Engineer: The site on our target, an ASCH domain-containing protein, mixes exposed aromatic and aliphatic side chains with positive charges and open backbone groups. A binder has to cover the greasy parts while giving the polar ones partners. Ours is an antibody Fv.

Target: MKALSVRQPWAWAIIYALKDIENRGWPIHYRGDILIHAAKTCTKKEYQVAREFCQGMGIVIPDLISLRRGQVIGIVTIVDCKFSQVASGWGLPGQYHWKLENPREITPIPYIGRLGIFEVPDDLVMEVAA

Starting design: VH: QVQLQESGPGLVKPSETLSLTCTVSGFSISDYNVHWVRQAPGKGLEWLGVIDDDGLTLYNTPFTSRLTISVDTSKNQFSLKLSSVTAADTAVYYCARDDDYILVHWGQGTLVTVSS VL: EIVLTQSPDFQSVTPKEKVTITCRASQSIDLTLHWYQQKPDQSPKLLIKHASILQSGIPSRFSGSGSGTDFTLTINSLEAEDAATYYCQQNVNMRYTFGQGTKLEIK

Modelled complex:
């Protein structure tokens, strides 16, 4: 199953805070489900920047120590991708906005991430029942 | 001011390992990816690979078995090792930082010659 | 692998002329095409990002256009200092490839 590594707390925001745009400098043509892998490293500075961004949107993020890292944490569906020079909610200007829908939890999977799109064996993936 | 500086031996013998260091300043390496790109004399640019501050890498396919890129965040340094070199590996080697995946800042490059 | 093919490989040009360089991708890369200038014994310099966005500090005589598979770099009213080799580059899925280069020389 395809997976994408995302820095915390943005990976949390995709699965739990309805972050519906992932910002990348390159497009995705694939449409369908993708695993969200929470990256291993999250600095205090990165966390604070994201906390302030989320506060501006009325969102309270978990404490830095409680964020999952180095793990696949959820599934989301890629439904569109557009380059935009205009900021839009979670979307930053000058970036490809990967439009995400249907976020859902999985049983977390410790996994070593990779740059770009990578594969996680399907038999490791167990969705948490709704 | 953003700066990248390549360093290492200018001459490497065939079959040995080419080893280079990229020393960076003017930015936090936790916020950026660093790439290695080379250019054989009189030839075009060839991308070798990329590394982030976590040490996660992606290598160009022809180099997967010979190339190692690493990072030492405490020294603000990135390293490249290319094993089993031949004359075909003679090139100017660049390190470059991407800004949102675009190679904006480049080092000056260092020539490495593979010769007996 | 996405292959970028530039045309022409070489062009002898006269100052003040309009110069056009093309880059063709082996599959769609949307707008993910960037242009670099490289002068002898220098590092590459970014000119254009995302097909058409002029990098800060680059003269306005440089422009880019195209999307999908066909892209163009244009130099309106060439100056002598524009003699260089030009490369297109794409980075879909974090895999960077360069075109083979186009060398411009002054007549």

Analyst: All structures here, and all verdicts on binding, are computed rather than measured. Binder residues carry HC or LC for heavy or light chain, and unprefixed residues are the target's. Numbering runs sequentially along each chain, without an antibody scheme. Each step modifies the template, meaning the best design so far.

Engineer: HC Ser30 only grazes the target, while HC Asp54 lies against Lys40 and hydrogen-bonds to Thr41. Would HC S30T with HC D54R make binding worse or better?

Analyst: Worse, by prediction. HC Thr30 makes no steady contact. HC Arg54 loses the Thr41 hydrogen bonds and sits against Arg7. Charge repulsion is a plausible cause, though the changes come together.

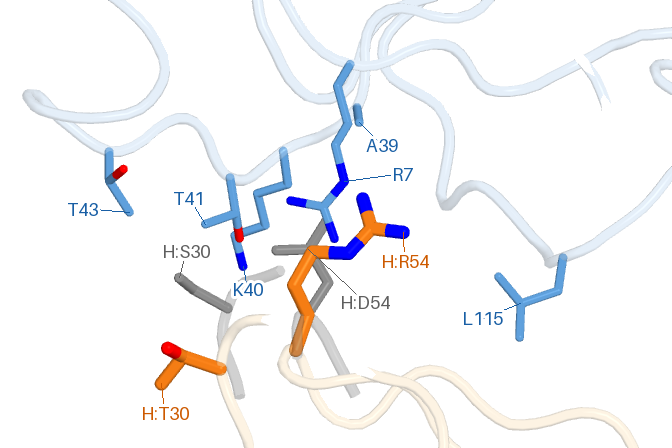
HC S30T and HC D54R near Arg7, Lys40 and Thr41, with old side chains gray, new ones orange and target residues blue. Here and below, any dashes link polar atoms that lie close in one sampled model; the description keeps to bonds found in a majority of the models.

Engineer: LC Thr32 touches Trp26 and Pro27 and hydrogen-bonds to Tyr96. Would you expect LC T32M to help engagement?

Analyst: No, it is expected to hinder it severely. No reliable bound arrangement emerges, so there are no contacts to read. Methionine may be too long here, and it lacks the hydroxyl.

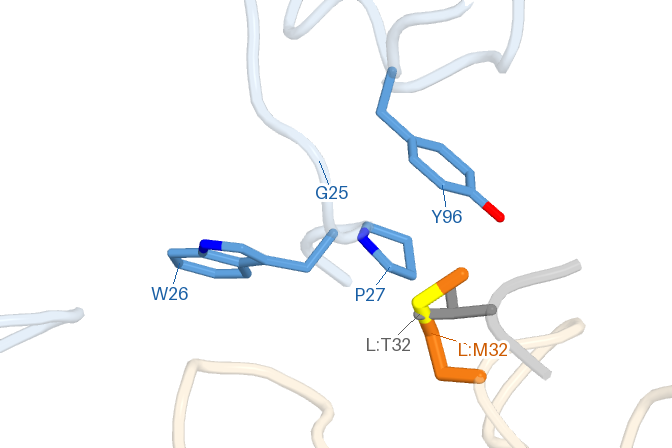
LC T32M beside Trp26, Pro27 and Tyr96.

Engineer: LC Leu33, in CDR-L1, has no lasting target contact. Would swapping the template for LC L33V improve our hit?

Analyst: Yes, a predicted improvement, and it becomes the template. Valine makes no lasting contact either, so contacts don't explain the gain. It might adjust how the loop sits.

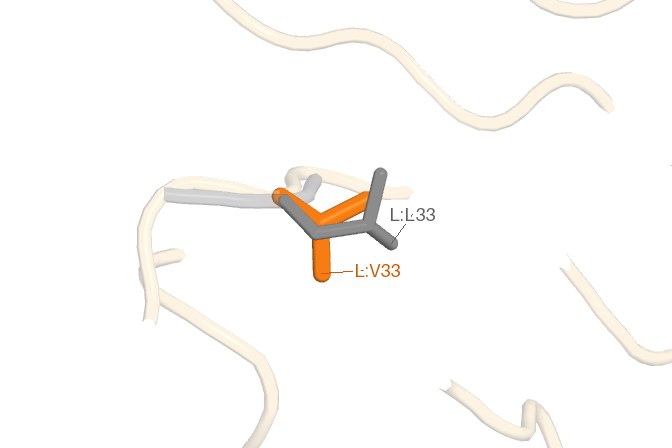
LC L33V, with no target residue close enough to draw.

Engineer: LC Leu31 touches Phe83, and its backbone bonds to Tyr96. LC Asn93 touches Trp26 and Ile117, hydrogen-bonding to the latter's backbone. Does LC L31N with LC N93D give the target a stronger partner?

Analyst: No, a computationally equivalent one, so the template stays. LC Asn31 still meets Phe83 and bonds to Tyr96. LC Asp93 bonds instead to the backbones of Pro27 and His29, while HC Asp54 exchanges its Lys40 contact and Thr41 backbone bond for an Arg7 salt bridge. Gains and losses may cancel.

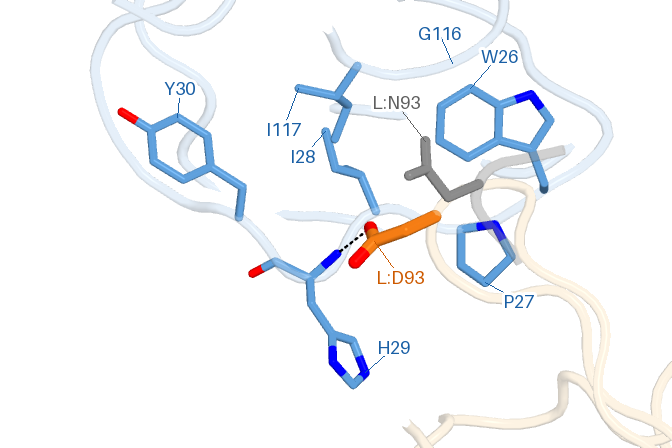
LC N93D among Trp26, Pro27, His29 and Ile117.

Engineer: HC Asp100 only brushes Gly25 and Gln95, and LC Asn93 has its Ile117 bond. Would HC D100L with LC N93P make binding worse or better?

Analyst: Worse, as modelled. HC Leu100 reaches Gln95. LC Pro93 engages Trp26 but leaves Ile117, and LC Thr32 slips off Trp26. Proline cannot donate a hydrogen bond, which may matter, but neither change is isolated.

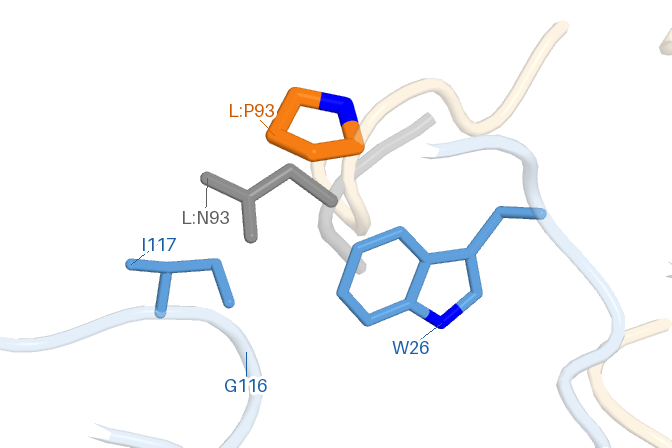
LC N93P near Trp26, Gly116 and Ile117.

Engineer: Back to HC Asp54, beside Lys40 and bonded to Thr41. Would you expect HC D54E to help?

Analyst: Yes, it is predicted to help, and it joins the template. Glutamate keeps those contacts and adds a salt bridge to Arg7, while HC Leu58 settles against Leu115. The extra methylene probably lets the acid reach Arg7 without releasing the Thr41 backbone.

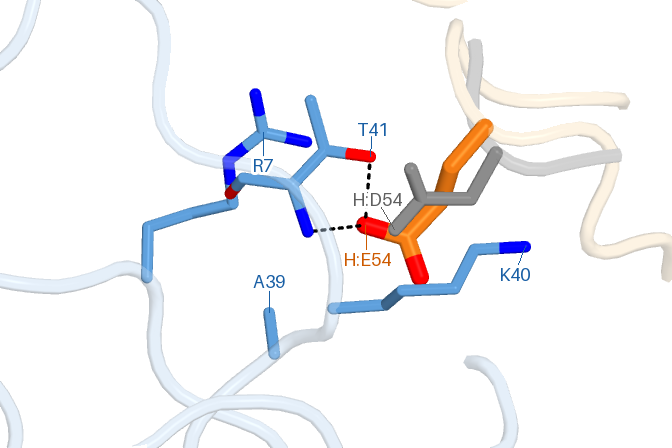
HC D54E beside Arg7, Lys40 and Thr41.

Engineer: In this template LC Asn93 touches Trp26 and bonds to the Ile117 backbone. Would LC N93D alone improve our hit?

Analyst: No, a predicted setback. Aspartate again turns to the Pro27 and His29 backbones. Elsewhere HC Glu54 loses Lys40, HC Tyr101 loses Arg24, and LC Asp30 loses Pro27. The amide's donor probably suits Ile117, although the earlier pairing, on a different template, tolerates its loss.

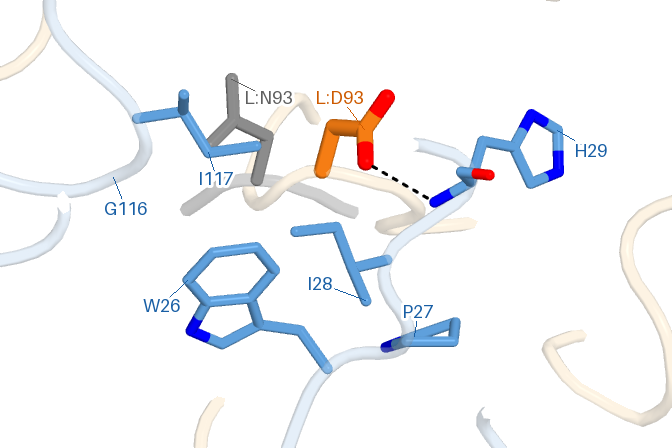
LC N93D with Trp26, Pro27, His29 and Ile117.

Engineer: LC Asp30 rests against Pro27 and Tyr96. Does LC D30Y make a stronger partner than the template?

Analyst: No, a weaker one by prediction. Tyrosine keeps both neighbours and adds hydrogen bonds to His29, Arg31 and the Ile28 backbone. However, HC Tyr101 loses Arg24 and LC Ile53 loses Gln85. Accommodating the ring may shift the binder, costing more than the local bonds repay.

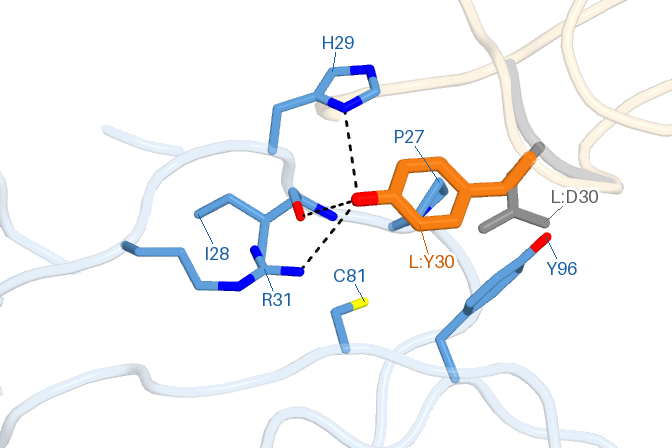
LC D30Y among Pro27, Ile28, His29, Arg31 and Tyr96.

Engineer: HC Tyr101 lies across Arg24, Gly25 and Trp26, and LC Asn93 links Trp26 and Ile117. Would HC Y101F with LC N93G make binding worse or better?

Analyst: Far worse, the prediction says. Phenylalanine keeps Gly25 and Trp26 but loses Arg24, and glycine only skims Trp26 and Pro27. The missing hydroxyl, the missing amide or a looser CDR-L3 could each contribute.

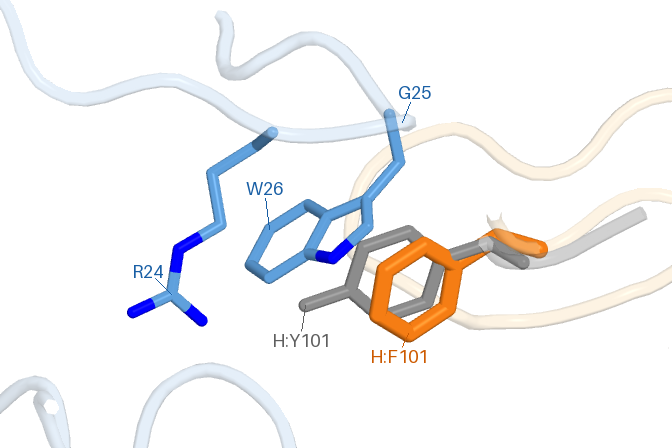
HC Y101F against Arg24, Gly25 and Trp26.

Engineer: HC Glu54 pairs with Arg7, touches Lys40 and bonds to Thr41. Would you expect HC E54F to help engagement?

Analyst: No, modelled engagement falls sharply. The ring touches Arg7 and Thr41 but supplies neither the salt bridge nor the hydrogen bonds. Together with the arginine variant, this suggests the position needs an acid.

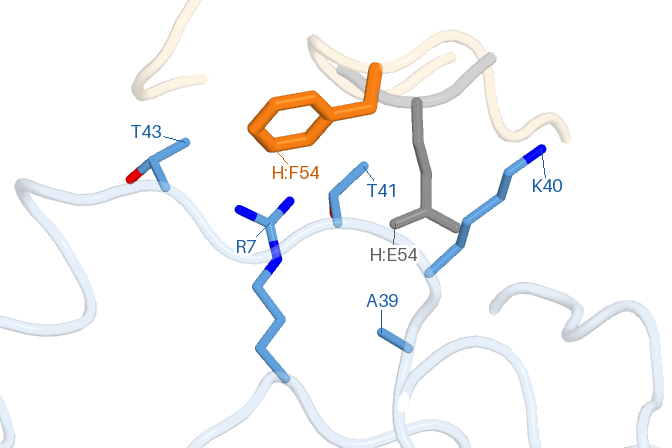
HC E54F near Arg7, Lys40 and Thr41.

Engineer: HC Asp100 hardly meets the target, while LC Asp30 contacts Pro27 and Tyr96. Would swapping in HC D100G and LC D30S improve our hit?

Analyst: No, a large predicted setback. LC Ser30 keeps Pro27 but loses Tyr96, and HC Gly100 merely grazes Gly25. Such modest differences hardly explain the drop. Glycine might loosen CDR-H3, but either change could be responsible.

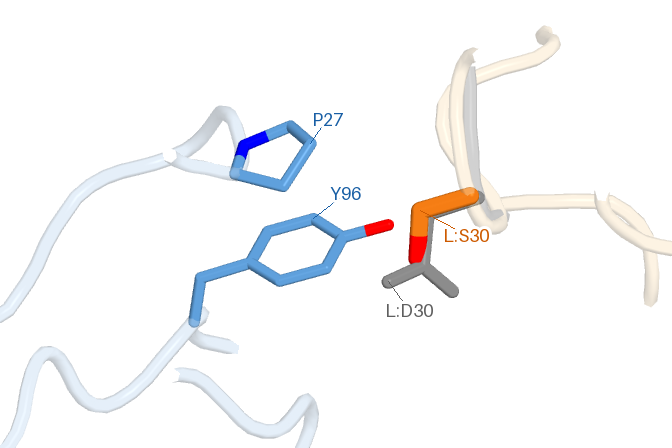
LC D30S beside Pro27 and Tyr96.

Engineer: HC Leu58 touches Leu115. LC Thr32 meets Trp26 and Pro27 and bonds to Tyr96. Does HC L58I with LC T32S give a stronger partner?

Analyst: Yes, a stronger one as computed, and both enter the template. Isoleucine stays on Leu115. Serine gives up Trp26 but retains Pro27 and the Tyr96 bonds. LC Asn91 gains a hydrogen bond to the Gly25 backbone, while LC Met94 loses Gly116. A smaller hydroxyl residue may let the light chain seat differently, though neither change can take sole credit.

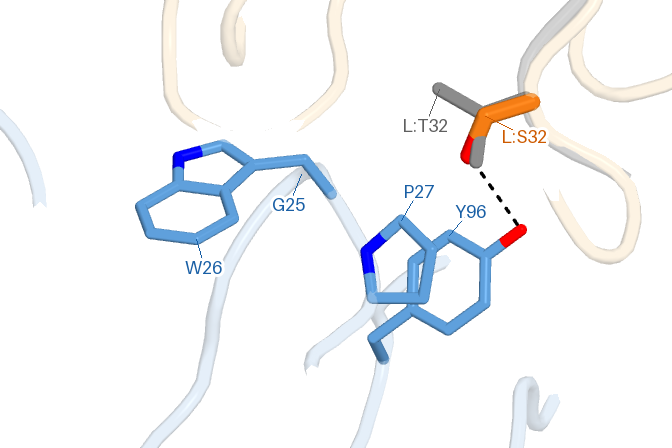
LC T32S among Gly25, Trp26, Pro27 and Tyr96.

Engineer: LC Val92 sits against Pro27. Would LC V92Y make binding worse or better?

Analyst: Much worse, by prediction. Tyrosine keeps Pro27 and hydrogen-bonds to His29, but LC Asn91 loses its Gly25 bond and HC Asp31 approaches the like-charged Glu46. The added bulk probably disturbs the wider fit.

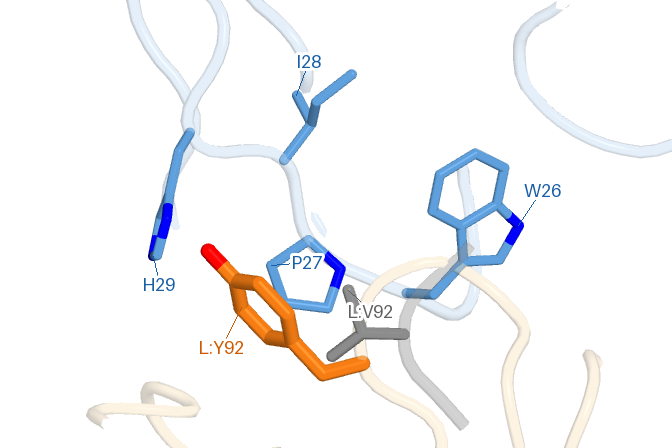
LC V92Y near Trp26, Pro27 and His29.

Engineer: LC Asp30 touches Pro27 and Tyr96, and LC Met94 spans Trp26 and Leu115. Would you expect LC D30S with LC M94F to help?

Analyst: No, it is expected to hinder engagement greatly. Serine keeps both neighbours this time, while phenylalanine holds Leu115 but loses Trp26. Flexible methionine may bridge that gap better. However, LC D30S appears in another sharply poorer pair, so the lost acid could also matter.

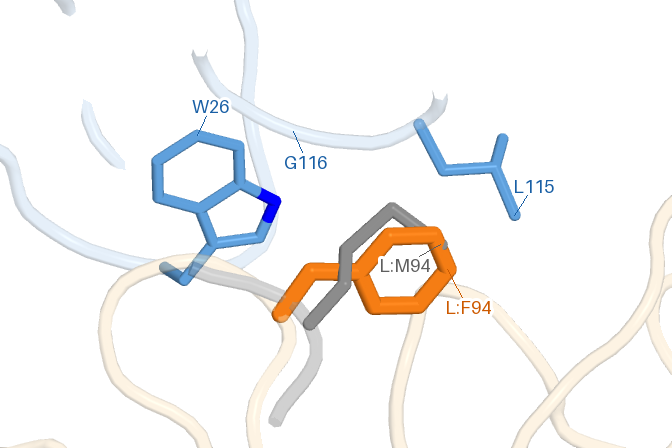
LC M94F beside Trp26, Leu115 and Gly116.

Engineer: Which design ranks highest overall?

Analyst: The one carrying HC D54E, HC L58I, LC T32S and LC L33V. It is predicted to bind far better than the start, with a confidently modelled interface.

Its sequence: VH: QVQLQESGPGLVKPSETLSLTCTVSGFSISDYNVHWVRQAPGKGLEWLGVIDDEGLTIYNTPFTSRLTISVDTSKNQFSLKLSSVTAADTAVYYCARDDDYILVHWGQGTLVTVSS VL: EIVLTQSPDFQSVTPKEKVTITCRASQSIDLSVHWYQQKPDQSPKLLIKHASILQSGIPSRFSGSGSGTDFTLTINSLEAEDAATYYCQQNVNMRYTFGQGTKLEIK

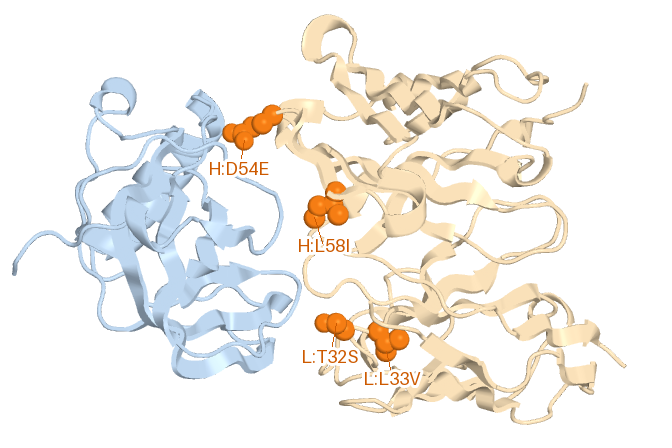
The whole final complex, with the target pale blue, the binder pale orange and side chains that differ from the start as orange spheres.

Engineer: What does this target want from a binder?

Analyst: The predictions favor acids facing Arg7, Lys40 and Thr41, with glutamate at HC 54. In the final model HC Asp53 holds the Arg7 salt bridge, while HC Glu54 bonds to Thr41 and the Lys40 backbone. HC Leu56, HC Ile58 and LC Met94 give Leu115 hydrophobic cover, HC Tyr101 lies along Arg24 to Trp26, and LC Leu31, LC His50 and LC Ile53 surround Phe83.

Around Trp26, Pro27 and Tyr96, they favor compact residues: aspartate at LC 30, a small hydroxyl side chain at LC 32, valine at LC 92, and asparagine at LC 93 for the Ile117 backbone. Just off the interface, they prefer valine to leucine at LC 33.

They disfavor an aromatic, and probably a positive charge, at HC 54, and bulky side chains at LC 30, 32 and 92, even where these add local hydrogen bonds. The case for keeping HC Asp100, HC Tyr101 and LC Met94 is less certain, because it rests on paired changes.